# Fitting a helical minibinder to a KTSC domain-containing protein

A phenylalanine on one of the target's strands offered its aromatic ring to the binder, in a site formed by strands, helices and loops. The target was a KTSC domain-containing protein from Sphingobacterium, and the binder was an 81-residue miniprotein. All structures and changes in binding described here were computed, and none was measured in the lab.

Target sequence: MKTLTFYDIAYEVDERYNDYAVFKLPSSNVDFCGHLPDEDKDTQNFFVQFKNGGTYLYRDIPNETVIEASKAESIGKFIRAEISGKYPSVKLEHKILTEVSVQNGN

Starting binder: MSKLERVEYLIKQIAKILEGDGENVEEVLDEIAEVSPELAEYVEEVKEAYSNKKSSEKAYKDALMTLHILLNIAFQQVKRQ

In silico complex, binder last:
Amino acid sequence: MKTLTFYDIAYEVDERYNDYAVFKLPSSNVDFCGHLPDEDKDTQNFFVQFKNGGTYLYRDIPNETVIEASKAESIGKFIRAEISGKYPSVKLEHKILTEVSVQNGN
Amino acid sequence: MSKLERVEYLIKQIAKILEGDGENVEEVLDEIAEVSPELAEYVEEVKEAYSNKKSSEKAYKDALMTLHILLNIAFQQVKRQ
Repeated sequence: MKTLTFYDIAYEVDERYNDYAVFKLPSSNVDFCGHLPDEDKDTQNFFVQFKNGGTYLYRDIPNETVIEASKAESIGKFIRAEISGKYPSVKLEHKILTEVSVQNGN
Repeated sequence: MSKLERVEYLIKQIAKILEGDGENVEEVLDEIAEVSPELAEYVEEVKEAYSNKKSSEKAYKDALMTLHILLNIAFQQVKRQ
């Protein structure tokens, strides 16, 4: 089981995504992004996990597009404008990162 | 420490720097350039942005994010060889 920490909060990563590099941007609607280079390294798989929405996995994303997404003022708007509908995608039926719950002793 | 372990450590250090918790920024940048010479120009971009004052805070964060993504790409290349 892989665990990542962001802003002192621990998250468990779904084991199917252990090789993804995960980053977290300040955002009102995006929780996490992740990327994994293809074997030829010109493109990557890219996921976005929304705070109050689904989790989406995109394929064949150019490396430069992933870099631009990481710098976007609004990553949600960037995805709709530059990624959605342009690259193969699937909506996942699961979250990729889940906060590790400390039992609420109360 | 193996090259893979060094790169993984450096990825984690950039992530901390991006969150405002990082220490020894110049040492981290120097180590990245040493372990991944192909990223040297991106390291220099971060150093330049880091030395600038407040008016460059976005440029600094953007340069750090770019380097973080590129170092993760390099990590996967090492891992697959």

The starting binder leaned mainly on its fourth helix. Its Met65 lay against that ring, target Phe23, while its Ile69 met target His35, Val66 and Ile67. Each design edited the reference, meaning the best binder so far.

## Design 1: Gln19 and Gln62

Glutamine in place of both Glu19 and Asp62 brought a predicted gain in binding. The binder shifted, and its residue 19, on the first helix, left target Tyr7 for Thr5 and Phe6. Whereas Asp62 had rested on target Lys71, Gln62 touched target Leu25 and hydrogen-bonded to the backbone of Ser70 and Ala72. An amide can donate hydrogen bonds that a carboxylate cannot, which may have helped, although neither edit was tested alone. Both were carried forward.

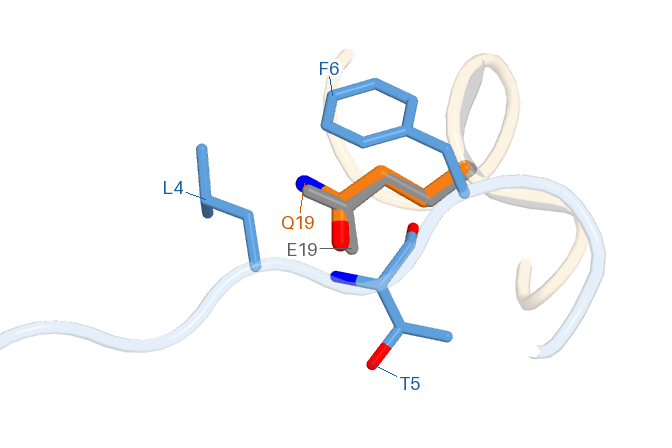
Glutamine (orange) in place of Glu19 (gray) beside target Leu4, Thr5 and Phe6 (blue), with the old binder laid onto the new pose. Only one of the repeated predictions is pictured each time, with dashes for its possible hydrogen bonds; the text follows the consensus of the predictions, so the two can differ.

## Design 2: His72 and Glu80

Histidine in place of Asn72, with glutamate in place of Arg80, was predicted to weaken binding. Both sat on the fourth helix, where His72 kept the contacts with target His35 and Pro37. Arg80 had hydrogen-bonded to the backbone of the target's acidic loop and formed a salt bridge with its Asp42, but Glu80 only grazed target Glu39. Charge reversal seemed the likelier cause.

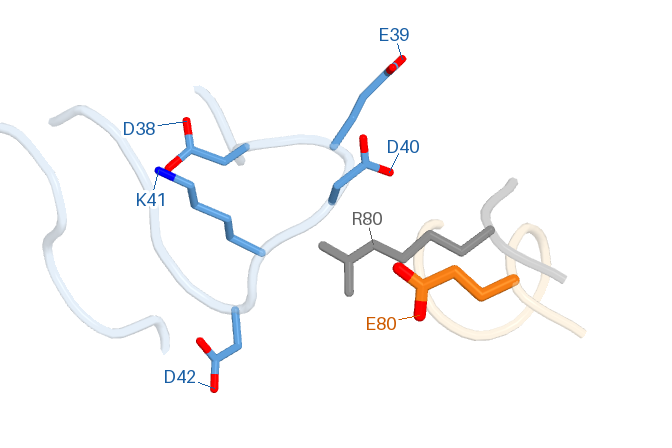
Glutamate in place of Arg80 beside target Asp38 through Asp42.

## Design 3: Pro18 and Ala68

There was reason to expect much weaker binding with proline in place of Leu18 and alanine in place of His68. Both original side chains had touched target Phe23, and the edited binder could not be placed reliably. Proline may have disturbed the first helix, while alanine offered the ring less surface.

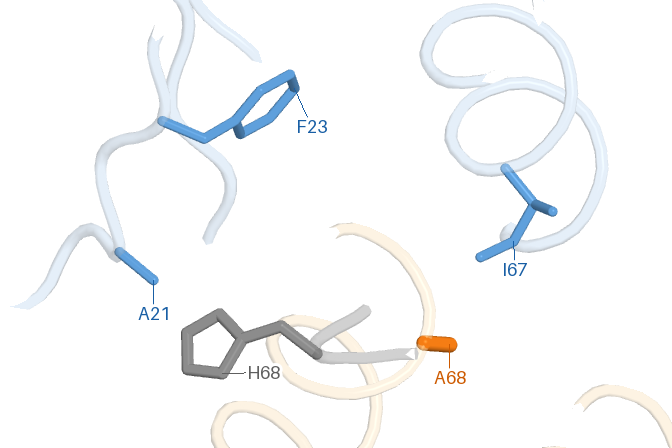
Alanine in place of His68 near target Ala21, Phe23 and Ile67.

## Design 4: His66

Histidine in place of Thr66 weakened predicted binding. On the fourth helix, threonine had hydrogen-bonded to target Ser70 and leaned on Lys71. With histidine, the binder's placement became uncertain, so the ring may have been too bulky for a spot suited to a small hydroxyl side chain.

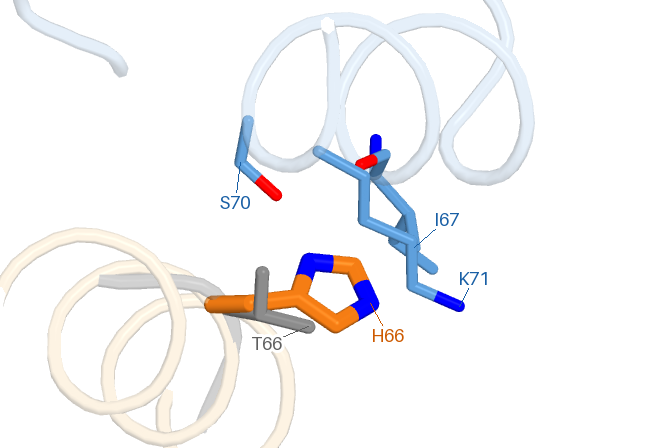
Histidine in place of Thr66, laid onto the earlier pose, near target Ile67, Ser70 and Lys71.

## Design 5: Ala72

With alanine in place of Asn72, the binder's modelled hold became tighter. Asparagine had touched target His35 and Pro37, whereas alanine touched only Pro37, so added contact did not explain the gain. Alanine favors helices and has no polar side chain to strip of water, either of which may have mattered. This design became the reference.

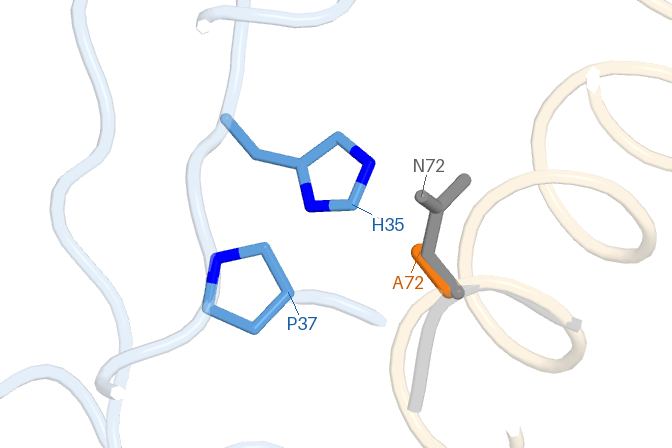
Alanine in place of Asn72 beside target His35 and Pro37.

## Design 6: Leu68 and Tyr73

Carrying leucine in place of His68 and tyrosine in place of Ile73, the binder formed a far weaker predicted interaction than the reference. It also sat differently: residue 68 moved from target Phe23 to Ile67, and residue 73 from target Asn63 and Ile67 to Leu25 and Pro26. The original arrangement apparently could not accommodate the pair.

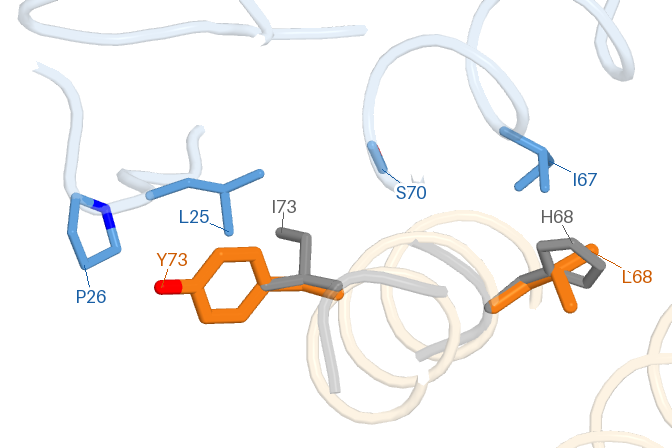
Leucine in place of His68 and tyrosine in place of Ile73 near target Leu25, Pro26 and Ile67, with the old binder laid onto the new pose.

## Design 7: Val69 and Phe72

Valine in place of Ile69 and phenylalanine in place of Ala72 brought a large loss in predicted binding. Ile69 had nestled against target Phe23, His35 and Val66, but the shorter valine only skimmed the surface. Phe72 reached target Ala21 and His35 as well as Pro37. Its bulk may have propped the helix away just as valine shortened the reach.

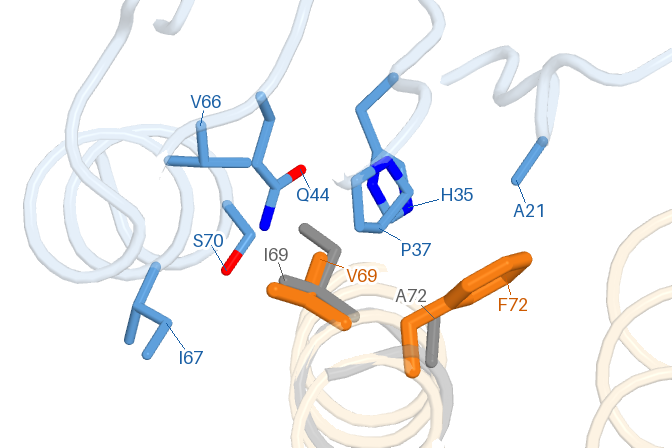
Valine in place of Ile69 and phenylalanine in place of Ala72 near target Ala21, His35, Pro37 and Val66.

## Design 8: Ile19 and Tyr62

Isoleucine in place of Gln19, with tyrosine in place of Gln62, was predicted to weaken binding greatly. Ile19 kept target Phe6 but lost Leu4 and a hydrogen bond to the Thr5 backbone. Tyr62 merely brushed target Ser70, Lys71 and Ala72. Both positions had given up backbone hydrogen bonds, a plausible combined cost.

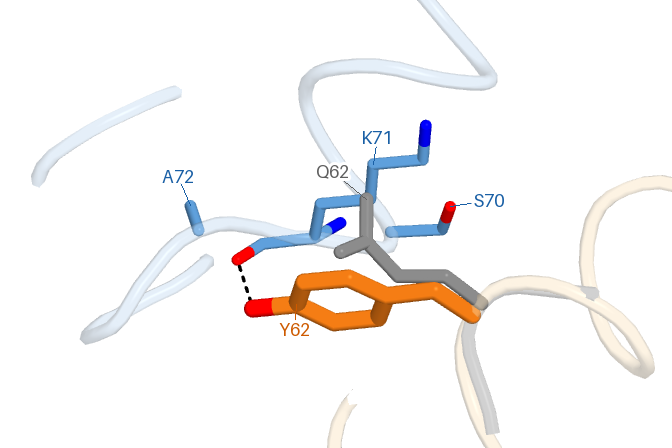
Tyrosine in place of Gln62 near target Ser70, Lys71 and Ala72, with the old binder laid onto the new pose.

## Design 9: Ile61 and Arg77

There was reason to expect much stronger binding with isoleucine in place of Lys61 and arginine in place of Gln77. Lys61 had scarcely reached target Tyr7 and Leu25, whereas isoleucine settled on the nonpolar Leu25 and Pro26. Gln77 had lacked a steady partner, but arginine formed a salt bridge with target Asp42. The edits may have secured the fourth helix toward both ends, though their separate shares were unknown. Both entered the reference.

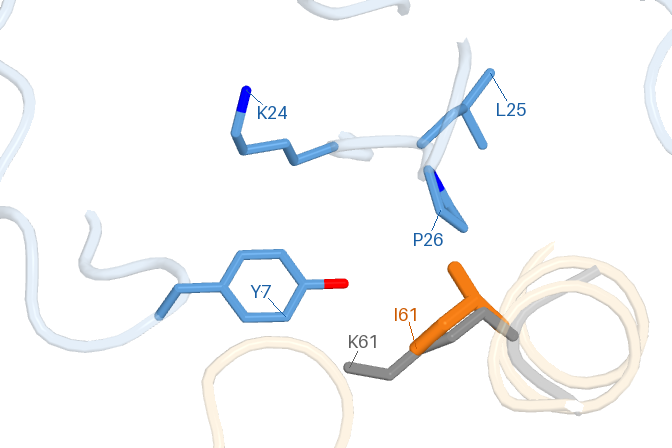
Isoleucine in place of Lys61 near target Tyr7, Lys24, Leu25 and Pro26.

## Design 10: Met18 and Asp80

Methionine in place of Leu18 and aspartate in place of Arg80 sharply weakened predicted binding. Methionine still touched target Phe23. Aspartate lost the salt bridge to target Asp42 and, despite a backbone hydrogen bond, put its negative charge near that of target Asp40. As in design 2, an acid seemed poorly suited to this loop.

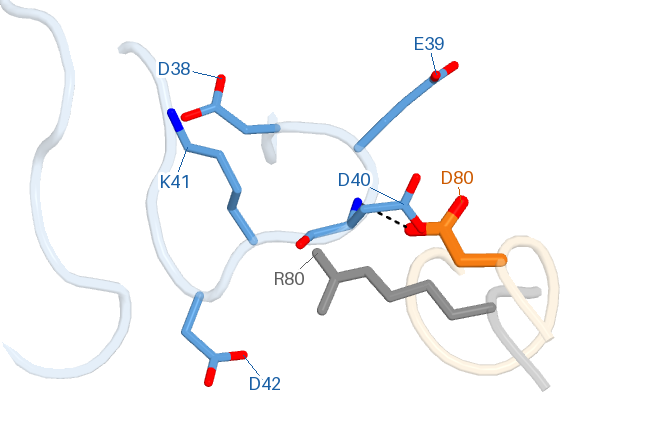
Aspartate in place of Arg80 beside target Asp38 through Asp42.

## Design 11: Val32 and Asn68

With valine in place of Ile32 and asparagine in place of His68, the modelled hold was about the same. Residue 32, on the second helix, had no lasting target contact in either form. Asn68 stayed against target Phe23 but lacked histidine's hydrogen bond to target His35, suggesting that this bond was dispensable. Neither edit was kept.

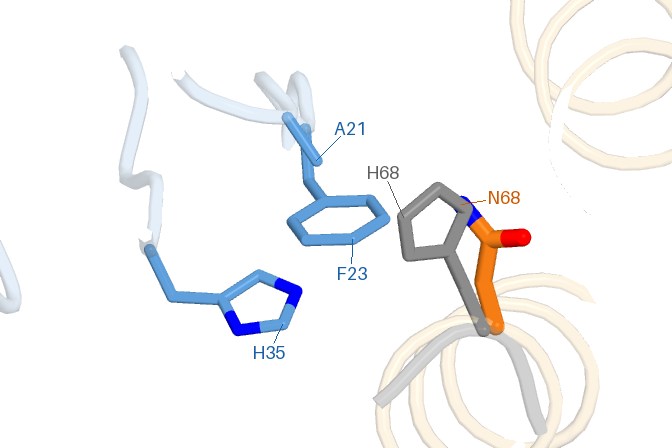
Asparagine in place of His68 near target Ala21, Phe23 and His35.

## Design 12: Ser18 and Asn68

Carrying serine in place of Leu18 and asparagine in place of His68, the binder roughly matched the reference in predicted binding. Both new residues still touched target Phe23, and this time Asn68 hydrogen-bonded to target His35. Binder Gln19 traded target Leu4 and Thr5 for a backbone hydrogen bond with Tyr7. A large hydrophobic residue at 18 seemed unnecessary here, and the reference stood.

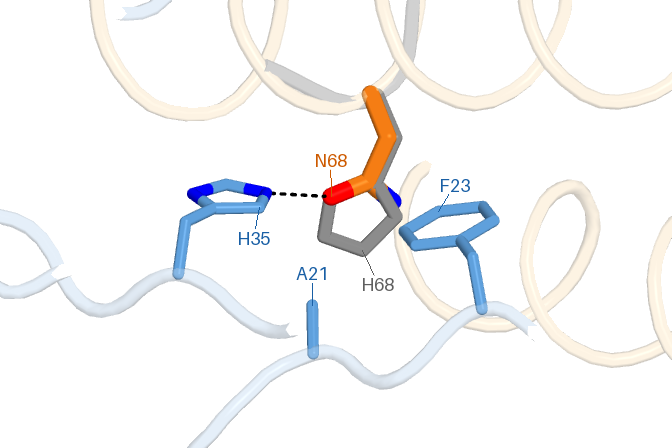
Asparagine in place of His68 beside target Ala21, Phe23 and His35.

## Design 13: Glu19 and Arg61

Glutamate in place of Gln19 and arginine in place of Ile61 brought a predicted loss in binding. Residue 19, which had spanned target Leu4 through Phe6, now touched only Thr5. Arg61 gained hydrogen bonds to target Tyr7 and the Lys24 backbone but left Leu25. The new polar contacts apparently did not repay the lost packing.

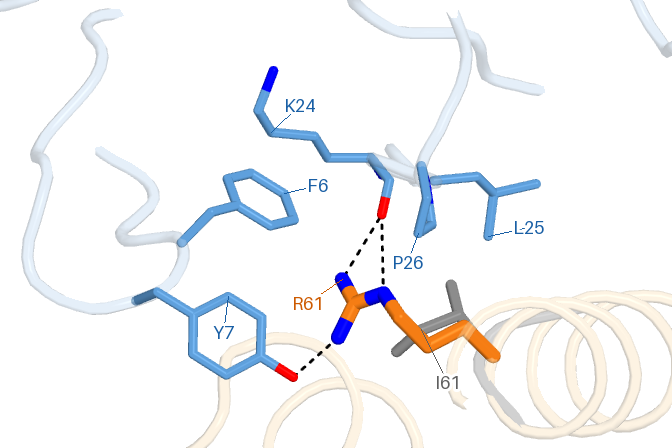
Arginine in place of Ile61 near target Tyr7, Lys24, Leu25 and Pro26.

## Design 14: Arg51 and Asn72

Arginine in place of Ser51, with asparagine in place of Ala72, was predicted to weaken binding. Residue 51, on the third helix, had no steady target partner before or after. Asn72 pressed on target His35, which alanine had only brushed, and binder Gln19 lost target Thr5. Since design 5 had isolated the opposite edit at 72, asparagine was the likelier cause.

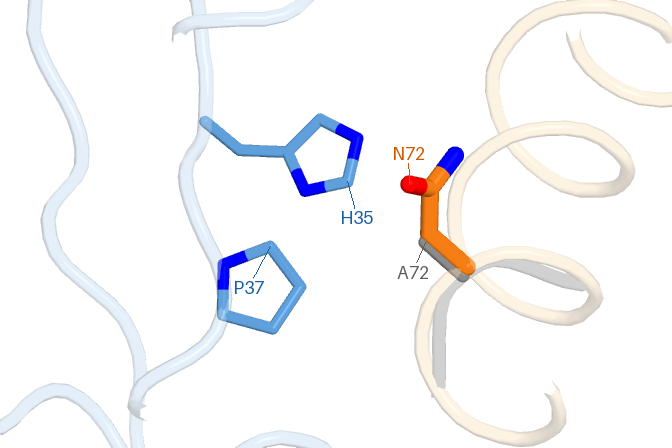
Asparagine in place of Ala72 beside target His35 and Pro37.

## Design 15: Asn68

There was reason to expect essentially unchanged binding with asparagine in place of His68 alone. Contact with target Phe23 survived, while the hydrogen bond to target His35 disappeared. This isolated edit supported the inference that the bond added little. The reference kept histidine.

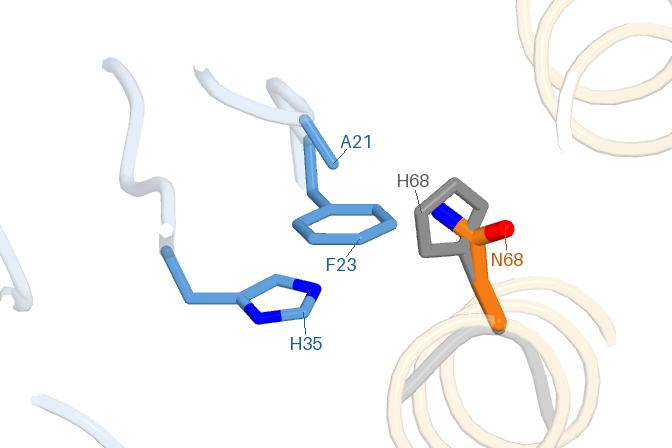
Asparagine in place of His68, with target Ala21, Phe23 and His35.

## Design 16: Arg19 and Asn72

Arginine in place of Gln19 and asparagine in place of Ala72 weakened predicted binding. Arg19 still touched target Thr5 and Phe6, but lost Leu4 and exchanged the Thr5 hydrogen bond for a backbone bond with Tyr7. Asn72 again pressed on target His35 and could have explained the loss by itself, leaving arginine's effect unclear.

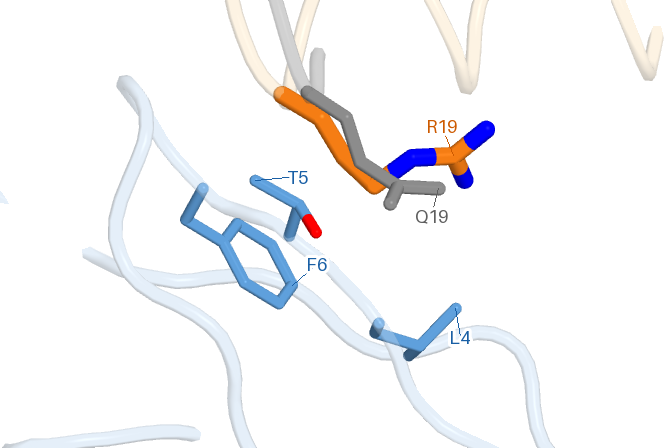
Arginine in place of Gln19 beside target Leu4, Thr5 and Phe6.

## Design 17: Pro69 and Val73

With proline in place of Ile69 and valine in place of Ile73, the modelled hold became much looser. Pro69 kept target His35 but exchanged Val66 for Ile67, while Val73 kept target Asn63 and lost Ile67. Proline lacks the backbone hydrogen that a helix relies on, so distortion may have compounded the loss of side-chain bulk.

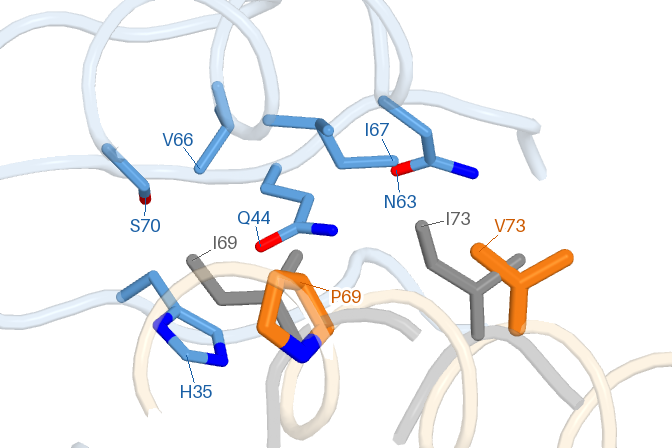
Proline in place of Ile69 and valine in place of Ile73 near target His35, Asn63, Val66 and Ile67.

## Design 18: Leu19 and Leu69

Carrying leucine in place of both Gln19 and Ile69, the binder formed a far weaker predicted interaction than the reference. Leu19 retained only target Phe6, as isoleucine had in design 8. Leu69 added target Gln44 and Ile67 to His35 and Val66, so its contacts did not explain the drop. The missing amide at 19, the altered branching at 69, or both may have been responsible.

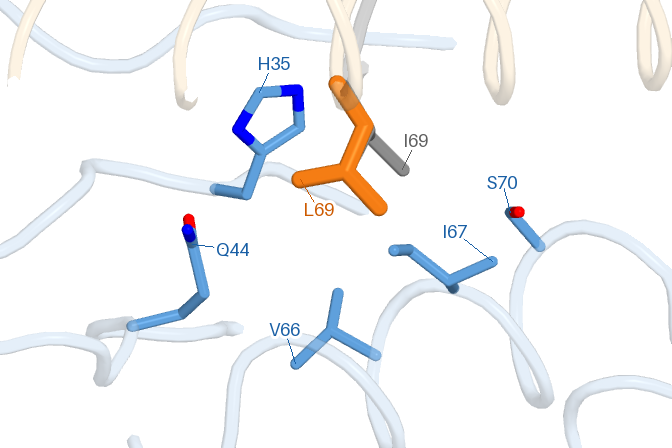
Leucine in place of Ile69 near target His35, Gln44, Val66 and Ile67.

## The overall best and what the predictions favored

Design 9 was the best, with far stronger predicted binding than the start. It carried glutamine in place of Glu19 and Asp62, isoleucine in place of Lys61, alanine in place of Asn72 and arginine in place of Gln77, and its interface was modelled with confidence.

Final binder: MSKLERVEYLIKQIAKILQGDGENVEEVLDEIAEVSPELAEYVEEVKEAYSNKKSSEKAYIQALMTLHILLAIAFQRVKRQ

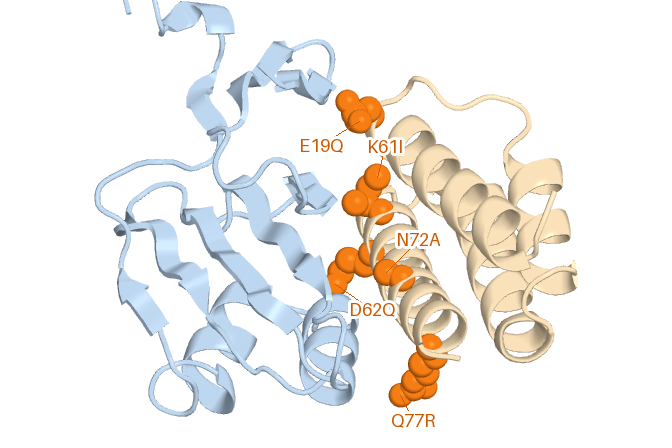
The whole final complex, with the target pale blue, the binder pale orange and the side chains that differ from the start as orange spheres.

The predictions favored a nonpolar face along the binder's fourth helix: Ile61 on target Leu25 and Pro26, the unedited Met65 on target Phe23, Ile69 on target His35 and Val66, and Ile73 on target Asn63 and Ile67. Beside that face, a small alanine suited binder position 72.

Around this core, they favored neutral hydrogen-bonding side chains, with binder Gln19 at target Thr5 and binder Gln62 and Thr66 at target Ser70. The target's acidic loop was best met by positive charge, with binder Arg77 and Arg80 both pairing with Asp42. Next to target Phe23, the binder tolerated asparagine at 68, alone or with serine at 18.

The predictions disfavored acids at binder position 80, proline within the contacting helices, histidine at 66, larger residues at 72 and the tested replacements for the interface isoleucines. Of these, only the preferences at 66 and 72 had support from single edits, and the rest were inferred from pairs.